Designing a minibinder against a putative universal stress protein

The target was a putative universal stress protein from unclassified Halodesulfovibrio.

Target sequence: MKPQKILVPIDGSIPSKNAAKYAASLASQNGAKVILLHVYGPISQLLSGKGLQLVKEELSGHAEKLLQEYKVLLEDCGASVTTISRAGGTGNVILNVADEIGCDLIVMGSRGHSAIEGAIMGSVAIKVLHGAKCPVLVTRQLREYYPDQACFV

Starting binder sequence: MEKELKFEVGSEDGIPFLYIDLDPDTGLSIIIPGKSPEELIERAAEILRNVLGMDEEELKKVLEKIKKEMEKLK

Computed backbone of the complex, before any changes:
Amino acid sequence: MKPQKILVPIDGSIPSKNAAKYAASLASQNGAKVILLHVYGPISQLLSGKGLQLVKEELSGHAEKLLQEYKVLLEDCGASVTTISRAGGTGNVILNVADEIGCDLIVMGSRGHSAIEGAIMGSVAIKVLHGAKCPVLVTRQLREYYPDQACFV
Amino acid sequence: MEKELKFEVGSEDGIPFLYIDLDPDTGLSIIIPGKSPEELIERAAEILRNVLGMDEEELKKVLEKIKKEMEKLK
């Protein structure tokens, strides 16, 4: 029952980069696929027509650039990496995509030292942990970035 | 491996969870949610065995300790 599809939400932060590297290391060891997900938005429901289209194009373009940066970051891991970008509320989109692709594992970063004293998870992580149908691995960065902990053994 | 595994059992916003500190030097930790103690133990076993490669003898010991800690929540 080793995971075959690992979903990794990313937002450009150091915690999400560490989560992606850890997921790629696991995927390389197990021959699994990493699916990177960036959620953008939500987009105001007051927008319509050309205004909506322009905002969607700008946000999706930023998402594509960010996802490409992560693909480069993971390039040397030997894991298969694909990307998805979606608009919406972050927690709900993560859960919906996990169901759509049938992922076996979600790997995501927590907020490190929580923004809420005494809490170890952000609101998105809590929502995903509550609603996920597959195991969720939440990585917590107790130390600063570890470049030598990339996807190489 | 036993020396690197520290765990805590707790509840946050009505969601029971198991926290495992895999390697404090690298900052790797896992948090496993569950809707019941049985689900938490099953998810923990899956991750420890299948993701982290823990052998069955060590896994049995770790799961037993986790079960004891979960009884304190109830």

All structures and outcomes here came from computation, and no affinity was measured.

1. With E12Q, the binder was predicted to bind the target far more tightly. The starting design had no reliable placement on the target. In the variant, Q12 on the binder's first strand lay against target A119 and M121 and hydrogen-bonded to the backbone of I120 and M121. An amide can donate hydrogen bonds where a carboxylate cannot, which may explain why glutamine suited this loop. The variant became the parent, the design on which further edits were made.

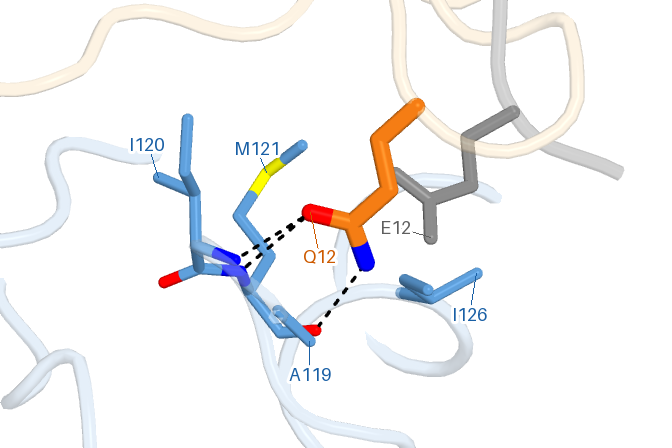
E12Q beside target A119, I120, M121 and I126, with the old side chain in gray, the new one in orange and target residues in blue. Throughout, dashed lines are the polar contacts of just the one model drawn; the description keeps to bonds found in a majority of the models.

2. When I47V/L52I was tried, it was predicted to come out far behind the parent. On the binder's first helix, I47 had rested on target P135 and L137, while L52 only grazed target Y22. The variant could not be placed with confidence. Shortening residue 47 may have loosened a hydrophobic contact, but neither edit was tested alone. The parent was kept.

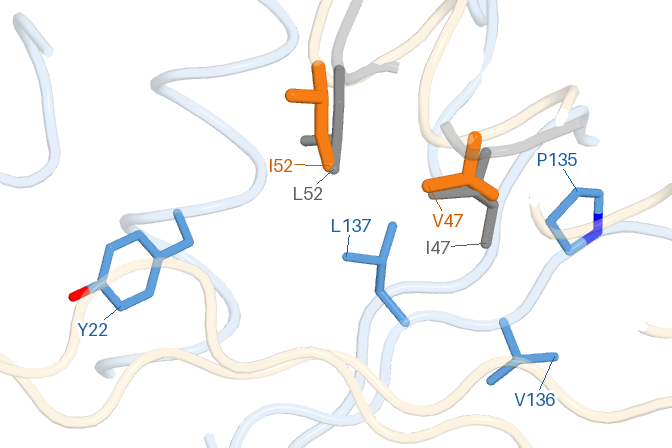
I47V/L52I near target Y22, P135, V136 and L137.

3. Upon I30V, the complex was predicted to form much less readily. I30, on the binder's third strand, had packed against target Y22 and L137, and with valine no dependable binding arrangement emerged. Valine is also branched and hydrophobic, just one carbon smaller, so the old contacts alone did not explain so large a drop. The edit was discarded.

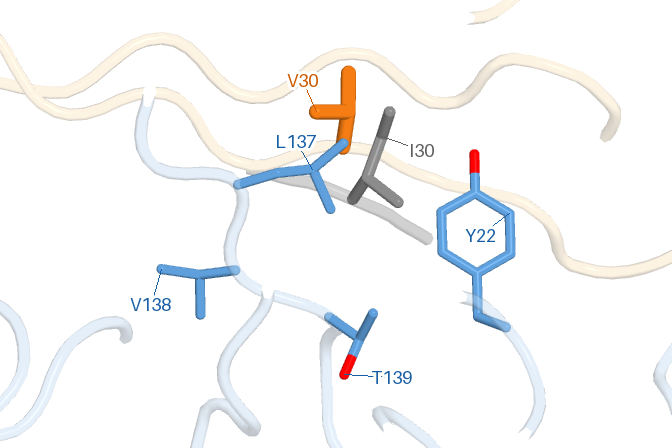
I30V laid onto the parent's pose, with target Y22, L137, V138 and T139.

4. The takeaway for T26L/I32H/K35Y/R43F was that predicted binding deteriorated sharply. In the parent, binder T26 met target Y145, binder K35 lay on target L129 and H130, and binder R43 on target P135, while binder I32 brushed target V136. The variant had no trustworthy pose. It removed two positive charges and put a polar ring on the third strand, but no single edit could be blamed. The parent stood.

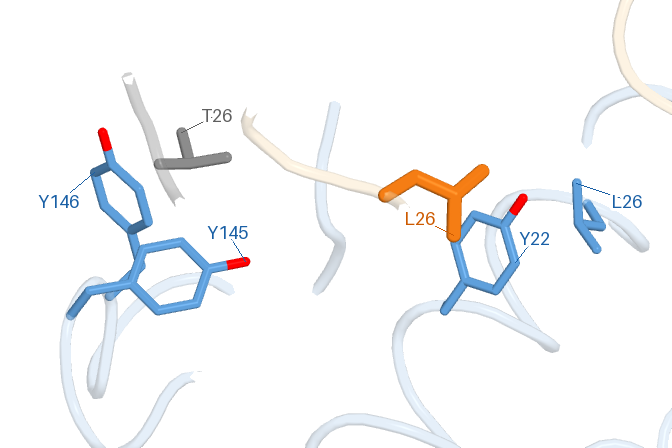
T26L overlaid on the parent's pose, with target Y22, L26, Y145 and Y146.

5. For I30V/G34A/R43N/K67R, the modelled interface bound about as well as before. Binder V30 kept the contacts with target Y22 and L137, and A34, like the glycine, only skimmed target L129. Binder N43 gave up target P135, and position 67 stayed out of the interface. Elsewhere, binder V51 gained target L105, while binder I15 lost target L129 and N50 lost its hydrogen bond to target M1. Since I30V had been so costly alone, its effect apparently depended on context. None of these edits was kept.

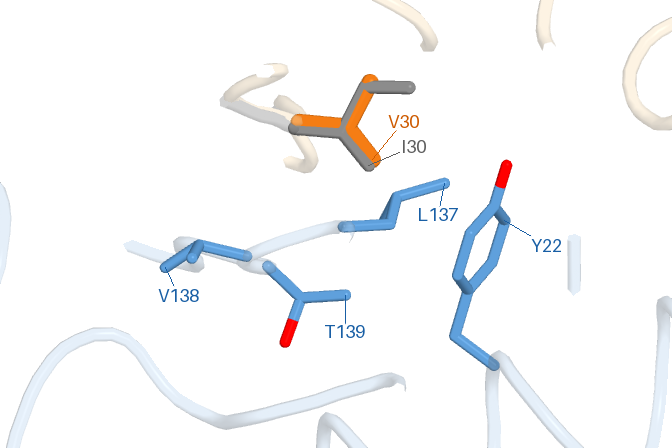
I30V with target Y22, L137, V138 and T139.

6. Predicted binding after Y19E/E46W was stronger. On the binder's second strand, Y19 had hydrogen-bonded to target R140, and E19 made a salt bridge instead. On the first helix, E46 had touched target P135, whereas W46 covered both P3 and P135. A carboxylate complements arginine, and a broad aromatic face suits proline rings, so either edit or both could have helped. This variant became the parent.

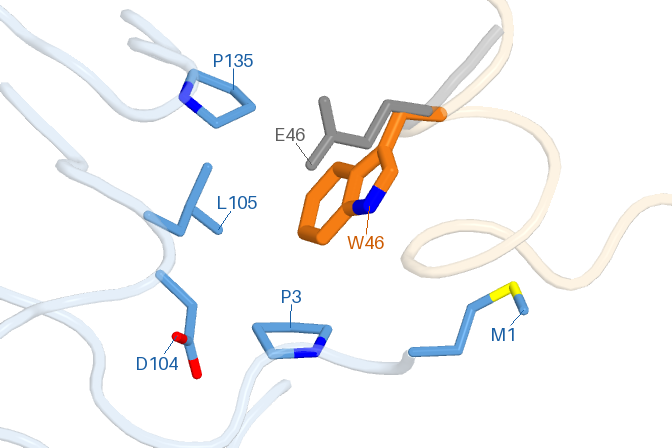
E46W among target M1, P3, D104, L105 and P135.

7. With F17Y, the binder appeared in the prediction to hold the target about as tightly. Binder F17 had leaned on target M121, and Y17 reached I120 as well. The aromatic ring common to both probably did the useful work, with the hydroxyl adding little. The parent retained F17.

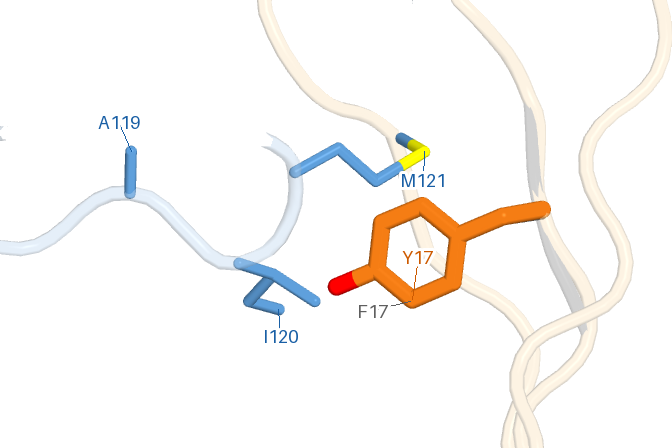
F17Y next to target A119, I120 and M121.

8. When E19L/W46L/I47F/L52I was modelled, it fell far behind the parent. Binder L19 could not form the salt bridge to target R140, and L46 no longer held target P3 or P135. Binder F47 still met target L137, while I52 lost a faint contact with target Y22. Binder N50 also came away from target M1. New packing by binder I30 and I31, on target T139 and M121 respectively, seemingly could not offset these losses. The edits were dropped.

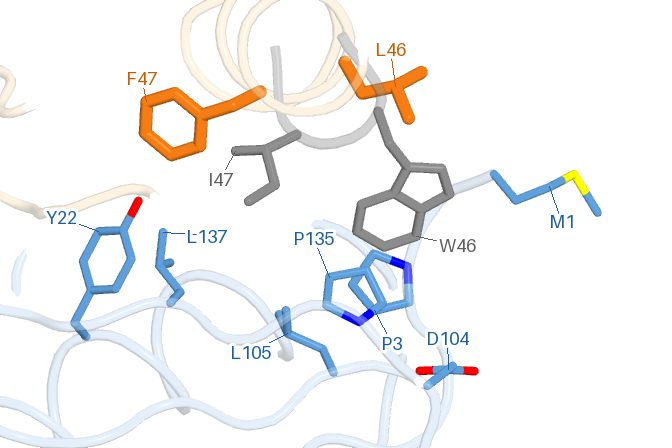
W46L/I47F with target M1, P3, Y22, D104, L105, P135 and L137.

9. Upon K35R, the complex was expected to form about as readily. Both side chains at this binder loop position lay against target L129 and H130, and arginine added a hydrogen bond to the H130 backbone. Such a bond must compete with water, which may be why it brought no clear gain. The parent kept its lysine.

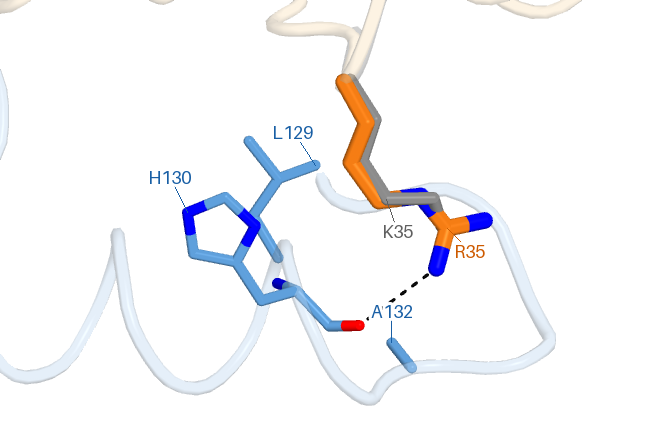
K35R beside target L129, H130 and A132.

10. For P33I, the result was a steep decline in computed binding. Binder P33, on the third strand, had contacted target M121 and L129, and I33 contacted the same pair, so the contacts did not account for the result. A bulkier, branched side chain may have fitted poorly or altered the local backbone shape. The parent was unchanged.

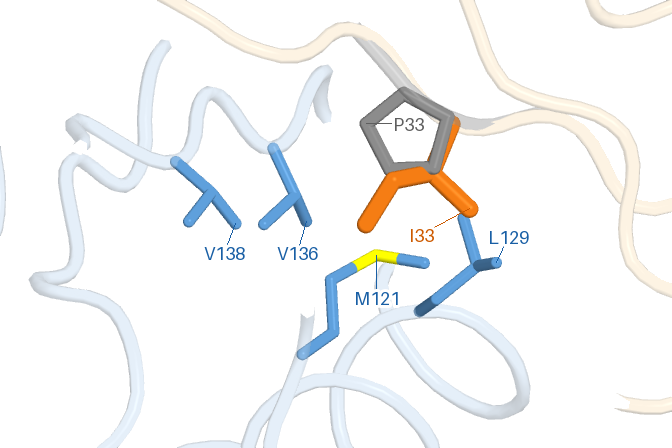
P33I near target M121, L129, V136 and V138.

11. For Q12V/W46Y, the interface was predicted to bind worse. Binder V12 lacked the glutamine's hydrogen bond and packing with target M121 and merely brushed G118. Binder Y46 kept target P135 and hydrogen-bonded to the target M1 backbone, but lost P3. Binder F17 and K35 also slipped off target M121 and L129, respectively. The missing amide and the smaller ring were both plausible causes, and neither edit was carried forward.

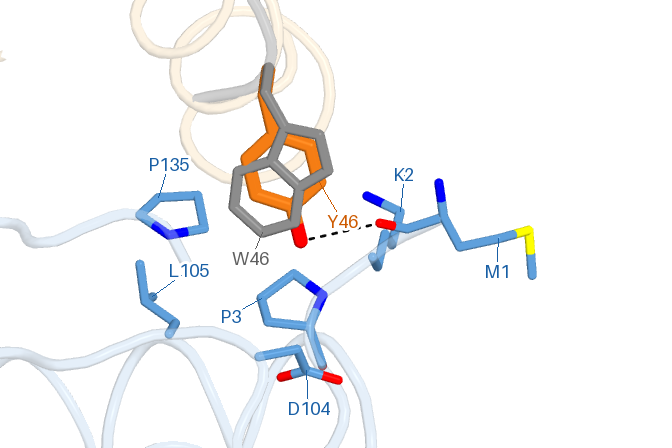
W46Y among target M1, K2, P3, D104, L105 and P135.

12. Computed binding after I32Y was much weaker. Binder I32 had made only glancing contact with target V136. Y32 settled against target L137, while binder K35 lost target L129. The large ring may have disturbed the fit of the third strand or the binder's own packing. Having little contact with the target did not make this position safe to change, and I32 stayed.

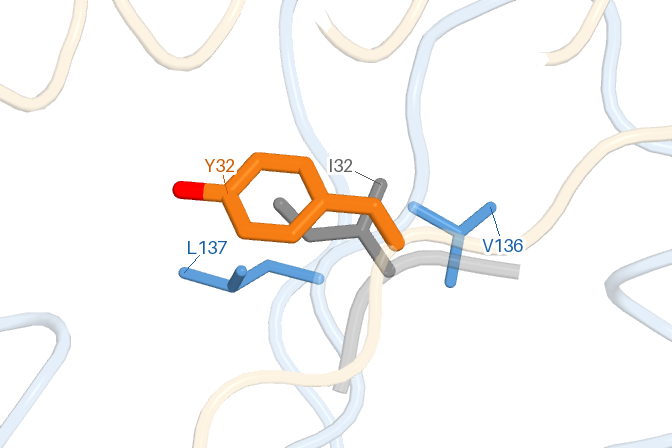
I32Y beside target V136 and L137.

13. With E19N/V51E, the binder was predicted to bind far less tightly. Neutral N19 on the binder lost the salt bridge and scarcely reached target R140. Binder E51 still sat against target P3 and L26, but placed a charge where valine had matched those nonpolar residues. Either change could have outweighed the contacts gained by binder I15 and K35 with target H130, and by binder I31 with target M121. The parent was retained.

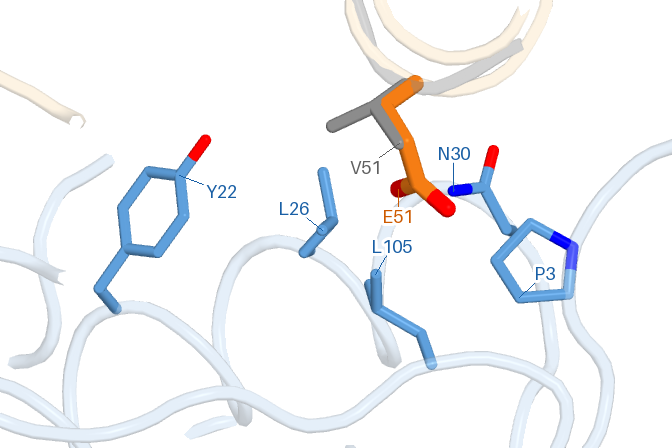
V51E with target P3, Y22, L26, N30 and L105.

14. When L28F was tried, the prediction put it ahead of the parent. On the binder's third strand, L28 had packed against target Y22 alone. F28 kept that contact and extended to target T139, Q141 and F152. The larger ring probably filled the space near the two target aromatics more completely. As a lone edit it could take the credit, and the variant became the parent.

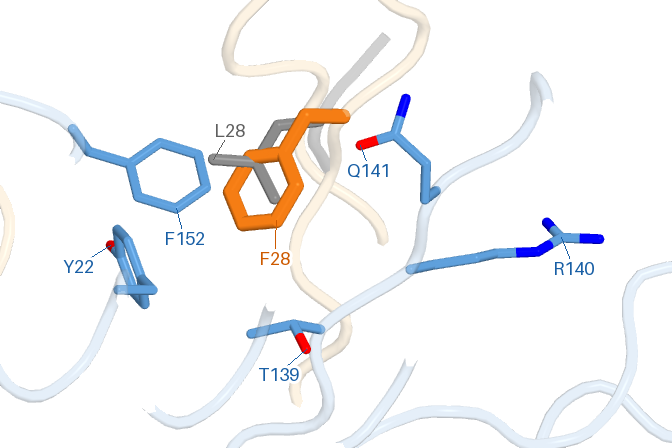
L28F among target Y22, T139, R140, Q141 and F152.

15. Upon T26I/I31E, the complex was predicted to form less readily. Binder I26 preserved a backbone hydrogen bond to target Q141 but lost Y145. Binder E31 kept target I120 and the backbone pairing with V138, but traded packing on V138 and R140 for a salt bridge to R140. Binder I15, I30 and R43 gained contacts, whereas F17 lost target M121 and I47 lost target L137. The new charge pair may have been worth less than the nonpolar packing given up. The parent stood.

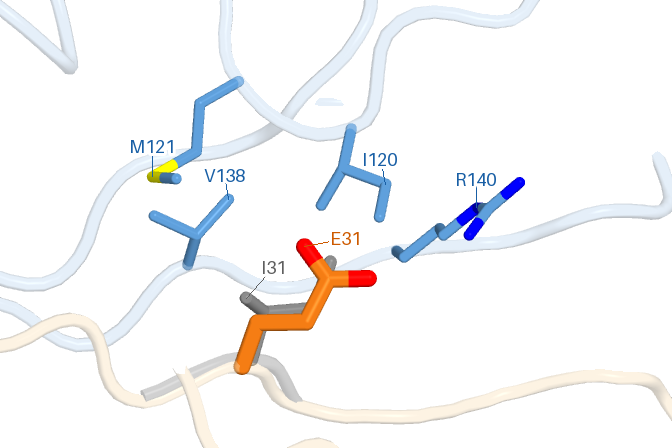
I31E near target I120, M121, V138 and R140.

16. The takeaway for M1D/P33G/E39L/M70V was that predicted binding improved. Binder positions 1 and 70 had no lasting target contact before or after, and L39 lost the glutamate's light touch on target L129. Binder G33 only grazed L129, where proline had packed on target M121 and L129. Nearby, binder Q12 exchanged target A119 for I126, binder I31 exchanged target I120 for M121, and binder I15 gained target L129. Binder T26 lost target Y145. Glycine may have let the strands settle differently, but no edit was isolated. All four passed into the new parent.

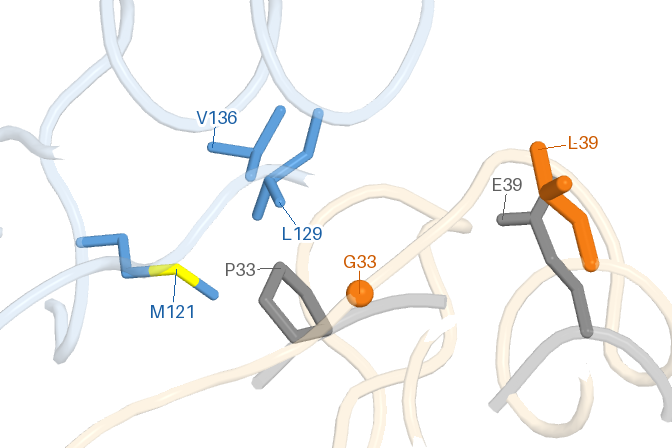
P33G/E39L with target M121, L129 and V136.

17. For Q12V/G27Y/F28I/I30V, the modelled interface bound far worse. Binder V12 lost all steady contact, including the hydrogen bonds to target I120 and M121. Binder I28 kept target F152 but not Y22 or T139. Binder Y27 held its backbone pairing with target L142 and added R143, and V30 still met target Y22 and L137. Binder I15 and D25 lost contacts too. Losing the amide at 12 and the ring at 28 probably mattered, though their effects could not be separated. The variant was set aside.

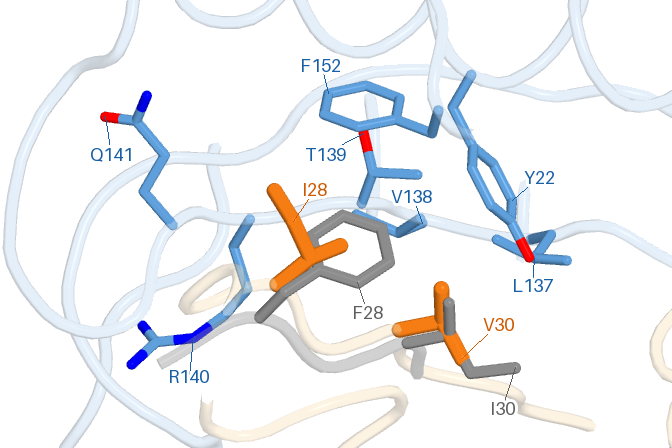
F28I/I30V with target Y22, L137, V138, T139, R140, Q141 and F152.

18. Predicted binding after F17G/E19L/I31Y/N50V was much weaker. Binder G17 had no ring to cover target I120 and M121, and L19 touched target R140 without a salt bridge. Binder Y31 kept its backbone pairing and target M121, but its packing moved from V138 and R140 to L129. Binder V50 retained target K2 and lost M1. Although binder D13 and I30 gained contacts, Q12 lost its hydrogen bonds to the target loop and I15 left target I126. The damage was plausibly shared, and the parent was kept.

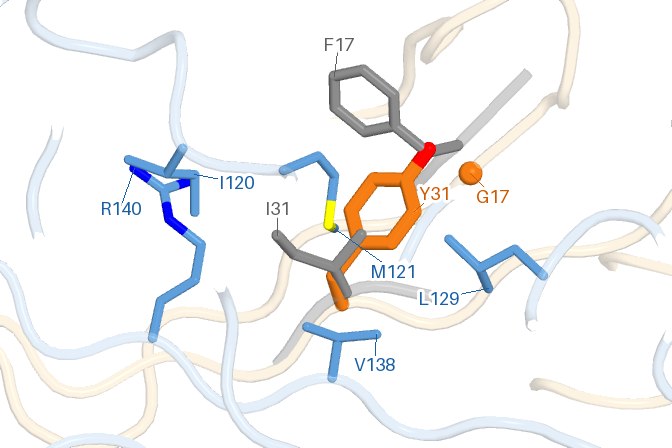
I31Y/F17G near target I120, M121, L129, V138 and R140.

The best design overall came from round 16 and carried M1D/E12Q/Y19E/L28F/P33G/E39L/E46W/M70V. It had a confidently modelled interface and was predicted to bind far better than the starting design.

Final binder sequence: DEKELKFEVGSQDGIPFLEIDLDPDTGFSIIIGGKSPELLIERAAWILRNVLGMDEEELKKVLEKIKKEVEKLK

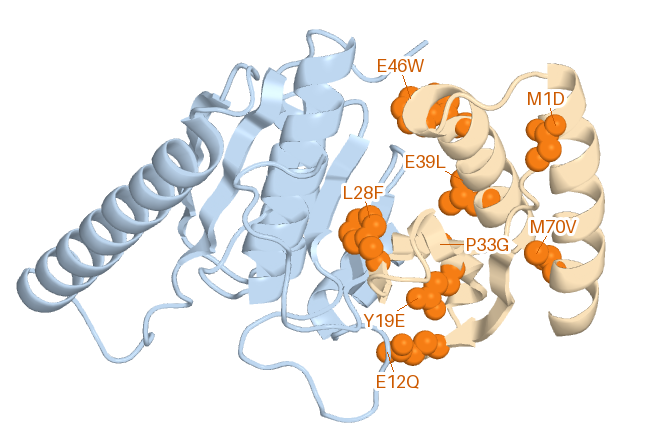
The whole final complex, with the target in pale blue, the binder in pale orange and side chains that differ from the start as orange spheres.

The predictions favored a binder whose third strand paired with the target backbone, joining binder G27, S29 and I31 to target L142, R140 and V138. Hydrophobic side chains flanked this pairing: an aromatic at binder position 28 against target Y22, T139 and F152, isoleucine at 30 against target Y22 and L137, and isoleucine at 31 against target M121 and V138.

They also favored an amide at binder position 12 for the backbone of target I120 and M121, an aromatic at 17 over the same loop, and an acid at 19 facing target R140. Binder I15 covered target I126, L129 and H130. On the first helix, the preferred design set nonpolar W46, I47 and V51 over the patch formed by target P3, L26, P135 and L137, with binder R43 and N50 supplying hydrogen bonds. Support for positions 19 and 31 and for the helix came only from combined edits.

The predictions argued against isoleucine at binder position 33, tyrosine at 32 and, in most contexts, valine at 30. With less certainty about the individual edits, they also disfavored removing the amide at 12 or the acid at 19, shrinking the ring at 46, and putting a charge at 31 or 51.